User: Which surface of the target does this nanobody cover? The target is a DUF6894 domain-containing protein from Sphingomonas.

Target sequence: MPRYFFDTDNHTHDGDNEGTDLADDDEARVQAIIFAGDYLRDHPGIVSAGNRFSVSVRDARDTILLTVVVTVEDPREPGE

Starting nanobody: QVQLQESGGGLVQAGGSLRLSCAASGSTSSDNSMGWYRQAPGKEREFVAAITSGDYTFYRDSVKGRFTISRDNAKNTVYLQMNSLKPEDTAVYYCAAFLLEGHRLKAYWGQGTQVTVSS

Predicted structure:
């Protein structure tokens, strides 16, 4: 089974040097979406107004298959 | 540790139905994405279906409309209802659970259950 890597970015890039064996690229894309949702649920403070959190899944050739970007806007706070 | 036990495999004629079950222990299935995979003789393991902690579902194109993934969180069990089975669906079917542990996605696999579809 091919190996895929799930990198996160929240002001600091965290490159996945372990990887996860998945069936194919389609599953890797699905898992990237799930990863981003689960991560945000577990770490709700990682996103603030004017900042973003992202998850990128790449294959063993370092090809990025999908990037999930999460942003939060608070209409009562000035954007910084 | 997550432990997964598949059941419900067997021999069925083409056009028939089977329901696979995957019982999870060691964590709640509501906190994990779970899925079904299969491996036919001489082929690589392939994705079949997945379900998120929020009950959103994904399917490989070749099984859409015939297979349904579902979960019962009270029983920590995920199901695969397989209808209109074809000989091409013959494979060992594996359950998997995916947990976010820290900053890494970890996969846990069951031992597999054989599904054989005769013509």
């Amino acid at each position: 089974m091919p190996r895929y890597f799930f990198d996160t970015d929240n002001h600091t890039h965290d490159g996945d040097n372990e990887g996860t064996d998945l069936a194919d690229d389609d599953e890797a894309r699905v898992q990237a979406i799930i990863f981003a949702g689960d991560y945000l649920r577990d770490h709700p403070g990682i996103v603030s107004a004017g900042n973003r959190f992202s998850v990128s899944v790449r294959d063993a050739r370092d090809t990025i298959l999908l990037t999930v970007v999460v942003t939060v806007e608070d209409p009562r706070e000035p954007g910084e | 540790q997550v432990q997964l036990q598949e059941s419900g495999g067997g021999l069925v004629q083409a056009g028939g139905s089977l329901r696979l079950s995957c019982a999870a222990s060691g964590s709640t299935s509501s906190d994990n994405s779970m899925g079904w995979y299969r491996q036919a003789p001489g082929k690589e393991r392939e994705f079949v279906a997945a379900i998120t902690s929020g009950d959103y579902t994904f399917y490989r194109d070749s099984v859409k409309g015939r297979f349904t993934i579902s979960r019962d969180n009270a029983k920590n069990t995920v199901y695969l209802q397989m209808n209109s089975l074809k000989p091409e669906d013959t494979a060992v079917y594996y359950c998997a659970a995916f947990l976010l542990e820290g900053h890494r996605l970890k996969a846990y696999w069951g031992q597999g259950t054989q599904v054989t579809v005769s013509s």

Reply: It covers a helical face running from Glu27 to Tyr39, the strand residues Phe6 and Thr8, and loop residues including Met1, Thr20, Leu22 and an acidic cluster of Asp14, Asp16 and Glu18. Numbering is sequential along each chain and follows no antibody scheme. All structures and outcomes here are computed rather than measured, with each effect judged by comparing modelled interfaces.

User: With the starting nanobody as the baseline, what does Arg104→Asn do?

Reply: Arg104, in CDR3, forms salt bridges with the target's Asp14, Asp16 and Glu18 and a hydrogen bond to the backbone of Gly15. The mutant underperforms in silico. It cannot be placed reliably on the target, so its contacts are unknown, but a short, neutral amide is probably a poor substitute for a long cation among these acids.

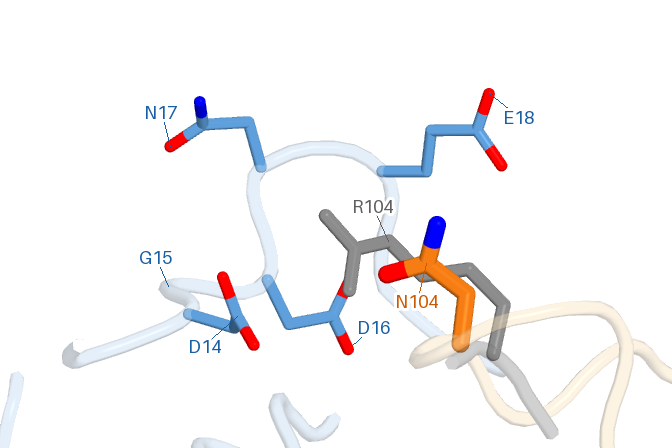
Arg104→Asn beside target residues Asp14 to Glu18, with the old side chain in gray, the new one in orange and the target's residues in blue. Throughout, dashed lines are the polar contacts of just the one model drawn; the discussion ignores those that don't recur across predictions.

User: What about Phe98→Gly?

Reply: Phe98, also in CDR3, rests against the target's Leu22 and Gln31. Predicted binding is far weaker with glycine. No trustworthy arrangement of the complex emerges, though removing the ring plausibly leaves a cavity and loosens the loop.

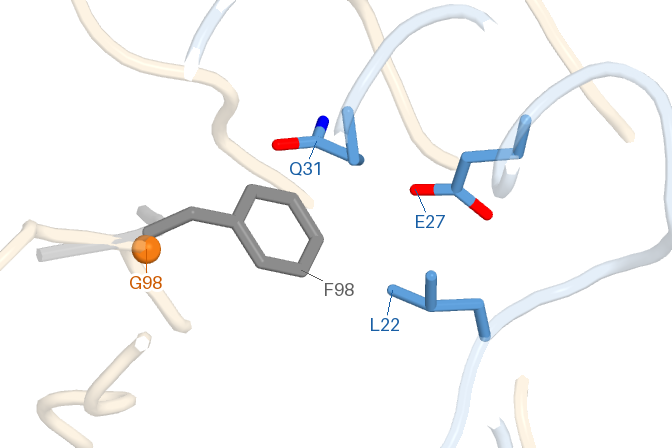
Phe98→Gly with the target's Leu22, Glu27 and Gln31.

User: How does Phe58→Arg fare?

Reply: Phe58 in CDR2 lies against Val30 of the target helix. This mutant outperforms the start in silico and becomes the baseline. Arginine keeps the Val30 contact, and the binder's Leu105 gains one with target Thr20, while some packing by binder Ser33, Phe47 and Arg104 disappears. Arginine's long stem may cover the valine while its charged tip suits the acidic surroundings.

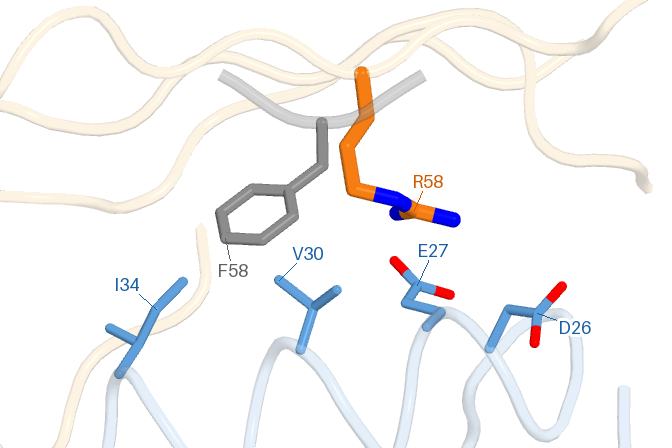
Phe58→Arg with the target's Asp26, Glu27, Val30 and Ile34.

User: And Met34→Val?

Reply: The binder's Met34, in CDR1, has no consistent contact with the target. The mutation is computed to be favorable and is carried forward. Valine makes no lasting contact either, and binder Thr52 stops touching target Ile34. The contacts do not explain the gain, which might come from packing within the nanobody.

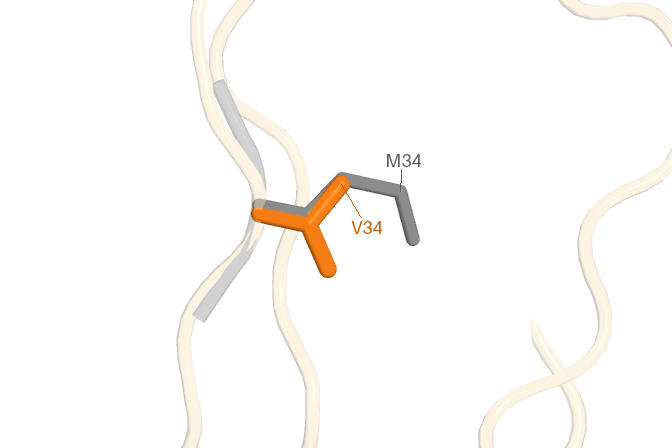
Met34→Val, with no target residue near enough to draw.

User: What happens with Arg58→Thr?

Reply: Arg58 covers the target's Val30 in the baseline. The mutant underperforms by a wide margin in silico. Threonine has no steady partner on the target, although binder Thr52 regains target Ile34. It is probably too short to reach Val30.

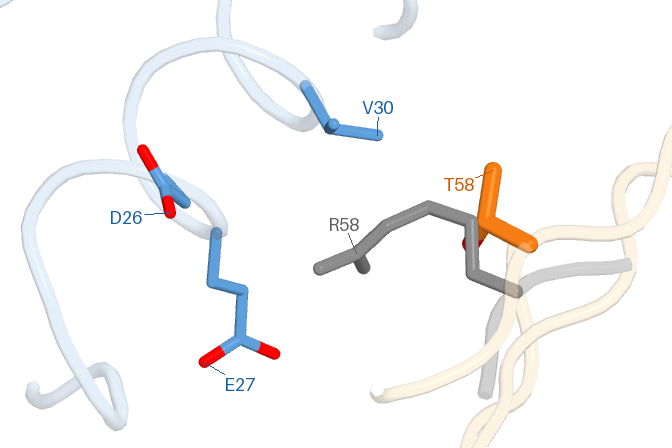
Arg58→Thr with the target's Asp26, Glu27 and Val30.

User: What does Ser30→Tyr/Arg104→Asn give?

Reply: Ser30 in CDR1 only grazes the target's Arg41 and Asp42, while Arg104 engages the acidic loop. Predicted binding is much weaker. Tyr30 merely brushes target Asp38, Arg41 and Asp42, and Asn104 skims Asp16, Glu18 and Phe35. A hydrogen bond also appears between binder Asn32 and target Asp38. The lost salt bridges are a likely cause, though the tyrosine's share cannot be separated out.

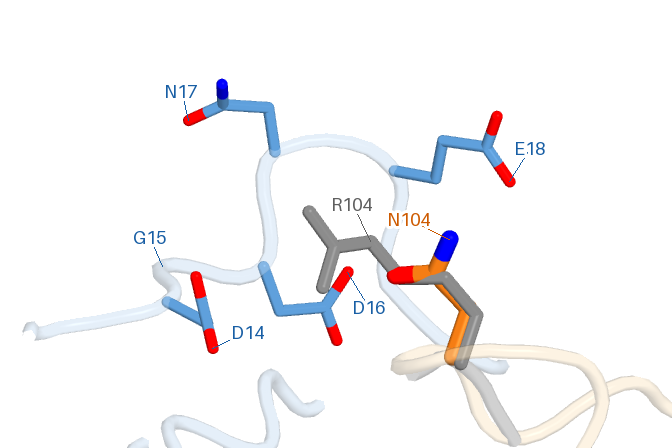
Arg104→Asn with target residues Asp14 to Glu18.

User: And Ser29→Trp/Arg104→Ile?

Reply: Ser29 in CDR1 has no regular target partner, whereas Arg104 pairs with the loop's acids. Together the mutations are computed to be unfavorable. Trp29 finds no partner either. Ile104 lies against target Asp16 and Glu18 without balancing their charge, and binder His103 loses its hold on target Tyr39. The missing charge may again matter, but neither mutation is isolated here.

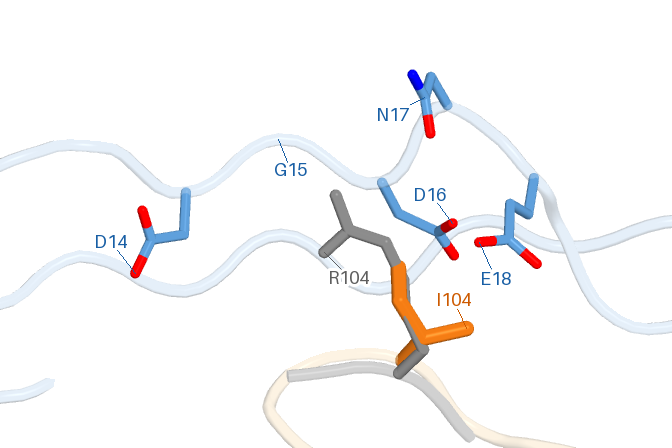
Arg104→Ile with target residues Asp14 to Glu18.

User: How does Phe98→Leu compare?

Reply: In this baseline, Phe98 touches the target's Thr20, Leu22 and Gln31. Predicted binding is about the same, and phenylalanine stays. Leucine still meets Leu22 and Gln31. Set beside the glycine mutant, this suggests that the position needs hydrophobic bulk but can do without an aromatic ring.

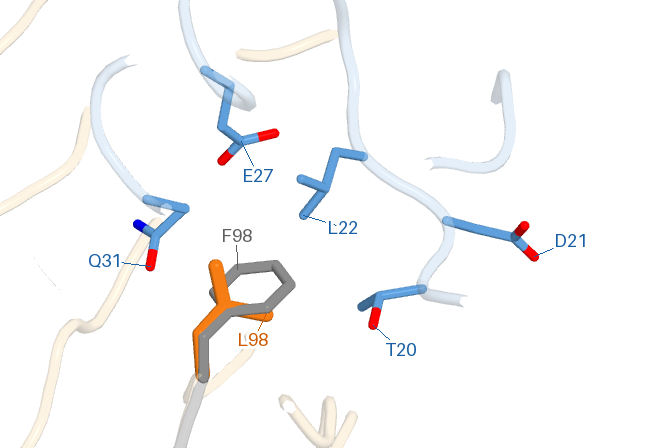
Phe98→Leu with target residues including Thr20, Leu22 and Gln31.

User: What about Ser33→Asp/Leu105→Ile?

Reply: Ser33 in CDR1 hydrogen-bonds to target Gln31. Leu105 in CDR3 nestles among target Phe6, Thr20, Gln31 and Phe35, with a backbone hydrogen bond to Thr20. The pair is computed to be strongly unfavorable. Asp33 keeps its bond and touches target Ile34, but sits near the like charge of Glu27, while Ile105 loses Gln31. Target Glu27 trades binder Tyr37 for Phe47 and Arg58, and binder Arg104 loses its bond to Gly15. Charge repulsion and isoleucine's different branching could both contribute.

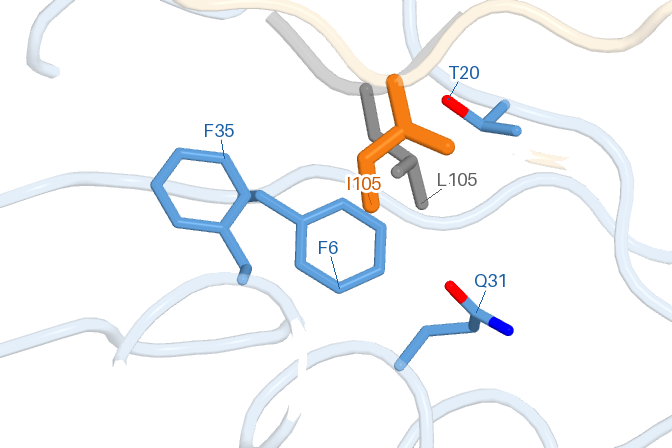
Leu105→Ile with the target's Phe6, Thr20, Gln31 and Phe35.

User: What does Ser33→Val do?

Reply: Ser33 supplies that hydrogen bond to the target's Gln31. With valine, predicted binding is far weaker. The new side chain presses against target Gln31 and Ile34, and binder Arg104 loses its packing against Asp16. Nonpolar contact apparently cannot replace a small hydroxyl group here.

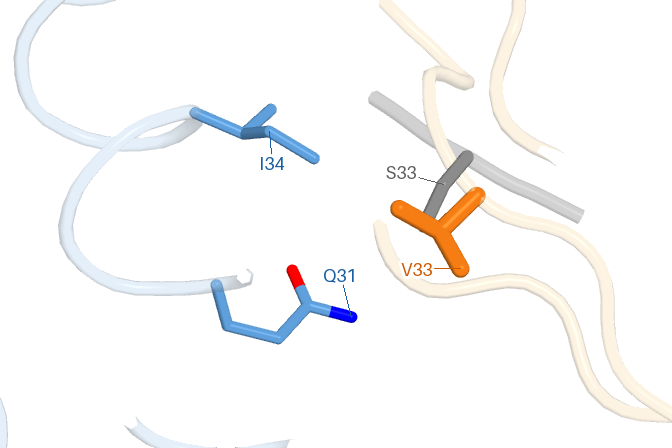
Ser33→Val with the target's Gln31 and Ile34.

User: And Leu105→Tyr?

Reply: Leu105 fills the space between the target's Phe6, Thr20, Gln31 and Phe35. This mutant underperforms heavily in silico. Tyrosine keeps the backbone bond and adds a hydrogen bond to Gln31, but no longer packs against Thr20. Those modest changes hardly explain so large a loss, though the bigger, rigid ring may fit the pocket poorly.

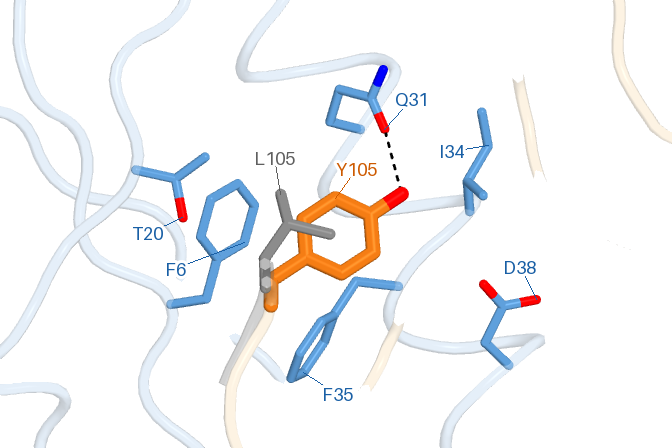
Leu105→Tyr with target residues including Phe6, Thr20, Gln31 and Phe35.

User: How does Asn32→Ser/His103→Leu fare?

Reply: Asn32 in CDR1 has no persistent target contact. His103 in CDR3 hydrogen-bonds to target Asp14 and Tyr39 and leans on the latter. Predicted binding is stronger, so both mutations join the baseline. Ser32 also lacks a steady partner, while Leu103 spreads across target Thr8, Asp14, Phe35 and Tyr39, and binder Leu105 gives up Phe35. Broader packing on this partly aromatic patch could be the reason, but the gain belongs to the pair.

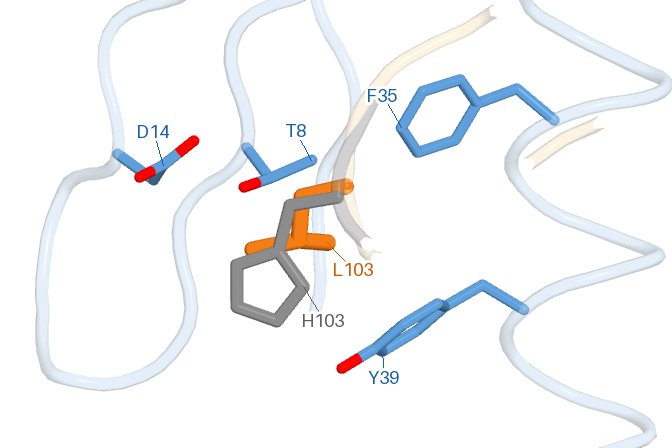
His103→Leu with the target's Thr8, Asp14, Phe35 and Tyr39.

User: What happens with Arg58→Leu?

Reply: Arg58 now lies along both Glu27 and Val30 of the target. The mutation is computed to be highly unfavorable. Leucine only grazes target Val30 and Ile34. Binder Ser33 loses its bond to Gln31, while binder Ser53 gains one to Asp38. As with threonine, insufficient reach is a plausible cause.

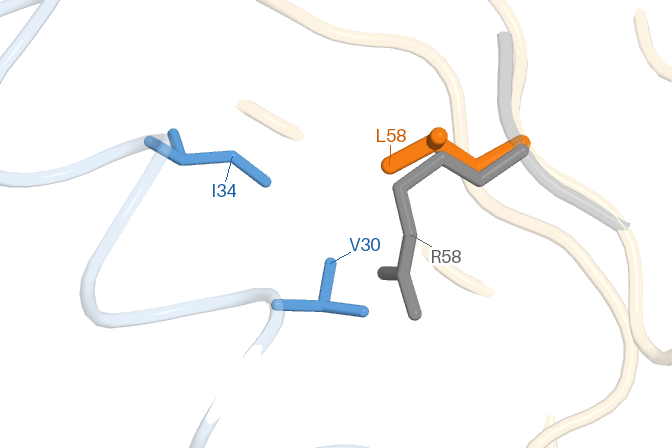
Arg58→Leu with the target's Val30 and Ile34, the old binder superimposed on the new pose.

User: What about Arg104→Lys?

Reply: Arg104 bridges to the target's Asp14, Asp16 and Glu18 and bonds to the Gly15 backbone. The lysine mutant underperforms in silico. It retains only the salt bridge to Asp16. Positive charge alone thus seems insufficient, probably because arginine's broad guanidinium group can donate hydrogen bonds across more of the loop.

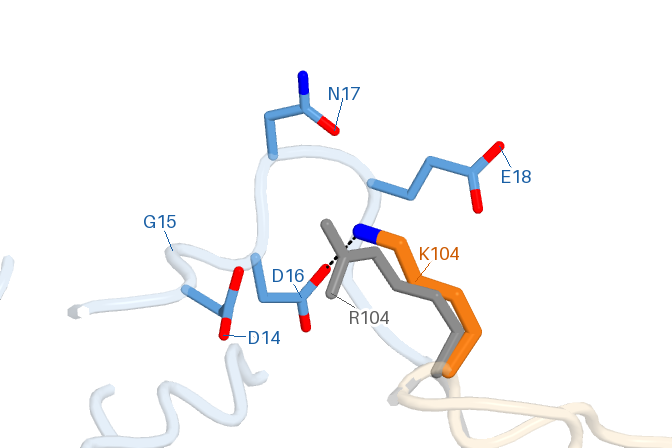
Arg104→Lys with target residues Asp14 to Glu18.

User: And Ser33→Thr/Leu103→His?

Reply: Ser33 bonds to target Gln31, and Leu103 covers target Thr8, Asp14, Phe35 and Tyr39. The pair is computed to be roughly neutral, leaving the baseline as it is. Thr33 scarcely reaches Gln31 and Ile34, while His103 bonds to Asp14 and rests on Tyr39. Binder Tyr37 and Leu105 pick up target Ala23 and Phe35, respectively. Both mutations may be tolerated, or their effects may cancel.

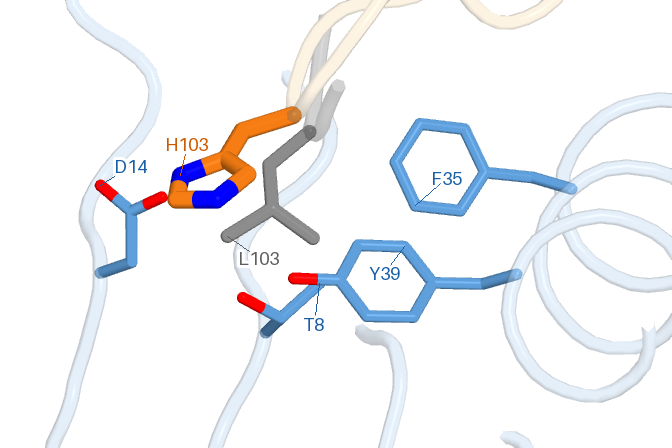
Leu103→His with the target's Thr8, Asp14, Phe35 and Tyr39.

User: How does Arg58→Tyr compare?

Reply: Arg58 contacts the target's Glu27 and Val30. The mutant roughly matches the baseline in silico, and arginine is kept. Tyrosine holds on to Val30, binder Tyr37 gains target Ala23, and binder Ser33 loses its bond to Gln31. Length with a polar end would account for the series: threonine and leucine fall short, while phenylalanine reaches but has no polar tip.

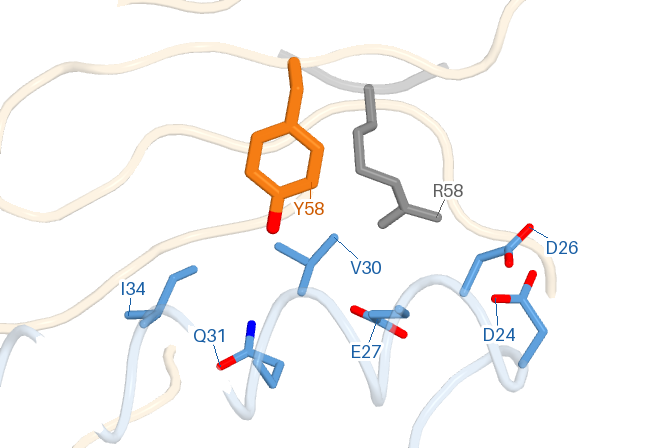
Arg58→Tyr with target residues including Glu27, Val30 and Ile34.

User: What does Asp31→Ile do?

Reply: The binder's Asp31, in CDR1, makes only glancing contact with target Asp38. Predicted binding is stronger, and this mutant becomes the baseline. Isoleucine has no stable target contact, but binder Ser32 now hydrogen-bonds to Asp38. Binder Tyr37 gains target Ala23, and binder Phe98 loses Thr20. Removing a negative charge near Asp38 may let CDR1 settle against the helix.

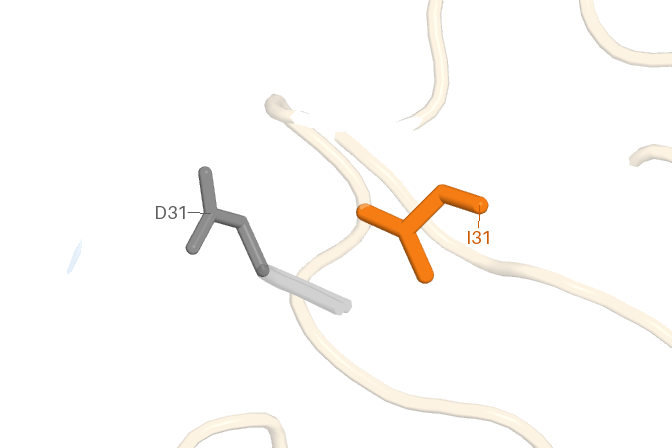
Asp31→Ile, with no target residue close enough to show.

User: And Arg104→Asn on this baseline?

Reply: Here Arg104 forms salt bridges with target Asp14 and Asp16, bonds to the Gly15 backbone and lies against Glu18. The mutant underperforms sharply in silico. Asparagine makes only faint contact with Asp16 and Glu18, and binder Leu103 loses target Thr8 and Asp14. The arginine may therefore both grip the acidic loop and hold its neighbor in place.

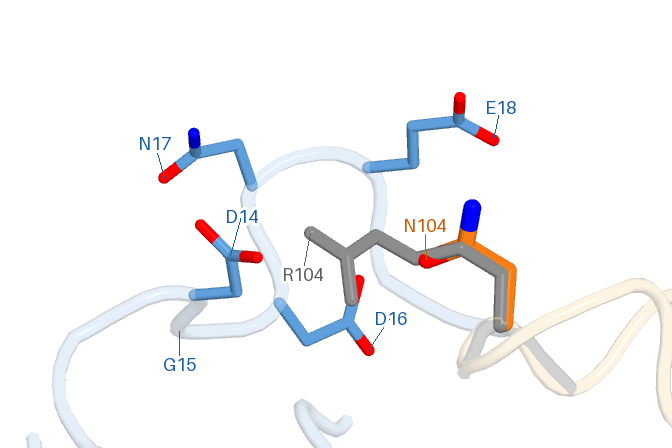
Arg104→Asn with target residues Asp14 to Glu18.

User: Which design comes out best overall?

Reply: It is the Asp31→Ile/Asn32→Ser/Met34→Val/Phe58→Arg/His103→Leu mutant. Its predicted binding is far stronger than that of the start, and its interface is modelled with confidence.

Its sequence is: QVQLQESGGGLVQAGGSLRLSCAASGSTSSISSVGWYRQAPGKEREFVAAITSGDYTRYRDSVKGRFTISRDNAKNTVYLQMNSLKPEDTAVYYCAAFLLEGLRLKAYWGQGTQVTVSS

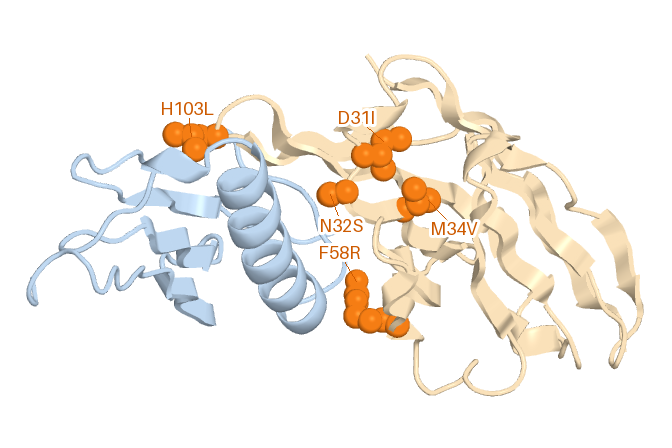
The whole final complex, with the target in pale blue, the binder in pale orange and the side chains that differ from the start as orange spheres.

User: So what does this target want from a binder?

Reply: The predictions favor a CDR3 that combines arginine with hydrophobic packing. Arg104 serves the target's acidic loop, Leu105 fits between target Phe6 and Phe35, and either phenylalanine or leucine at 98 covers target Leu22. Leucine at 103 is favored together with serine at 32, though histidine at 103 does about as well when paired with threonine at 33.

Along the target helix, they favor a long, polar-tipped residue at binder position 58, either arginine or tyrosine, and a small hydroxyl side chain at 33 facing target Gln31. Isoleucine at 31 and valine at 34 appear to help indirectly. The binder's Tyr37, Arg45, Leu100, Lys106 and Trp109 also contact the target, but no mutant tests them.

The changes to avoid, by these predictions, are replacing Arg104 even with lysine, stripping the side chain from 98, putting tyrosine at 105 or valine at 33, and shortening 58 to threonine or leucine. More tentatively, they also argue against acidic CDR1 residues near the target's Glu27 and Asp38.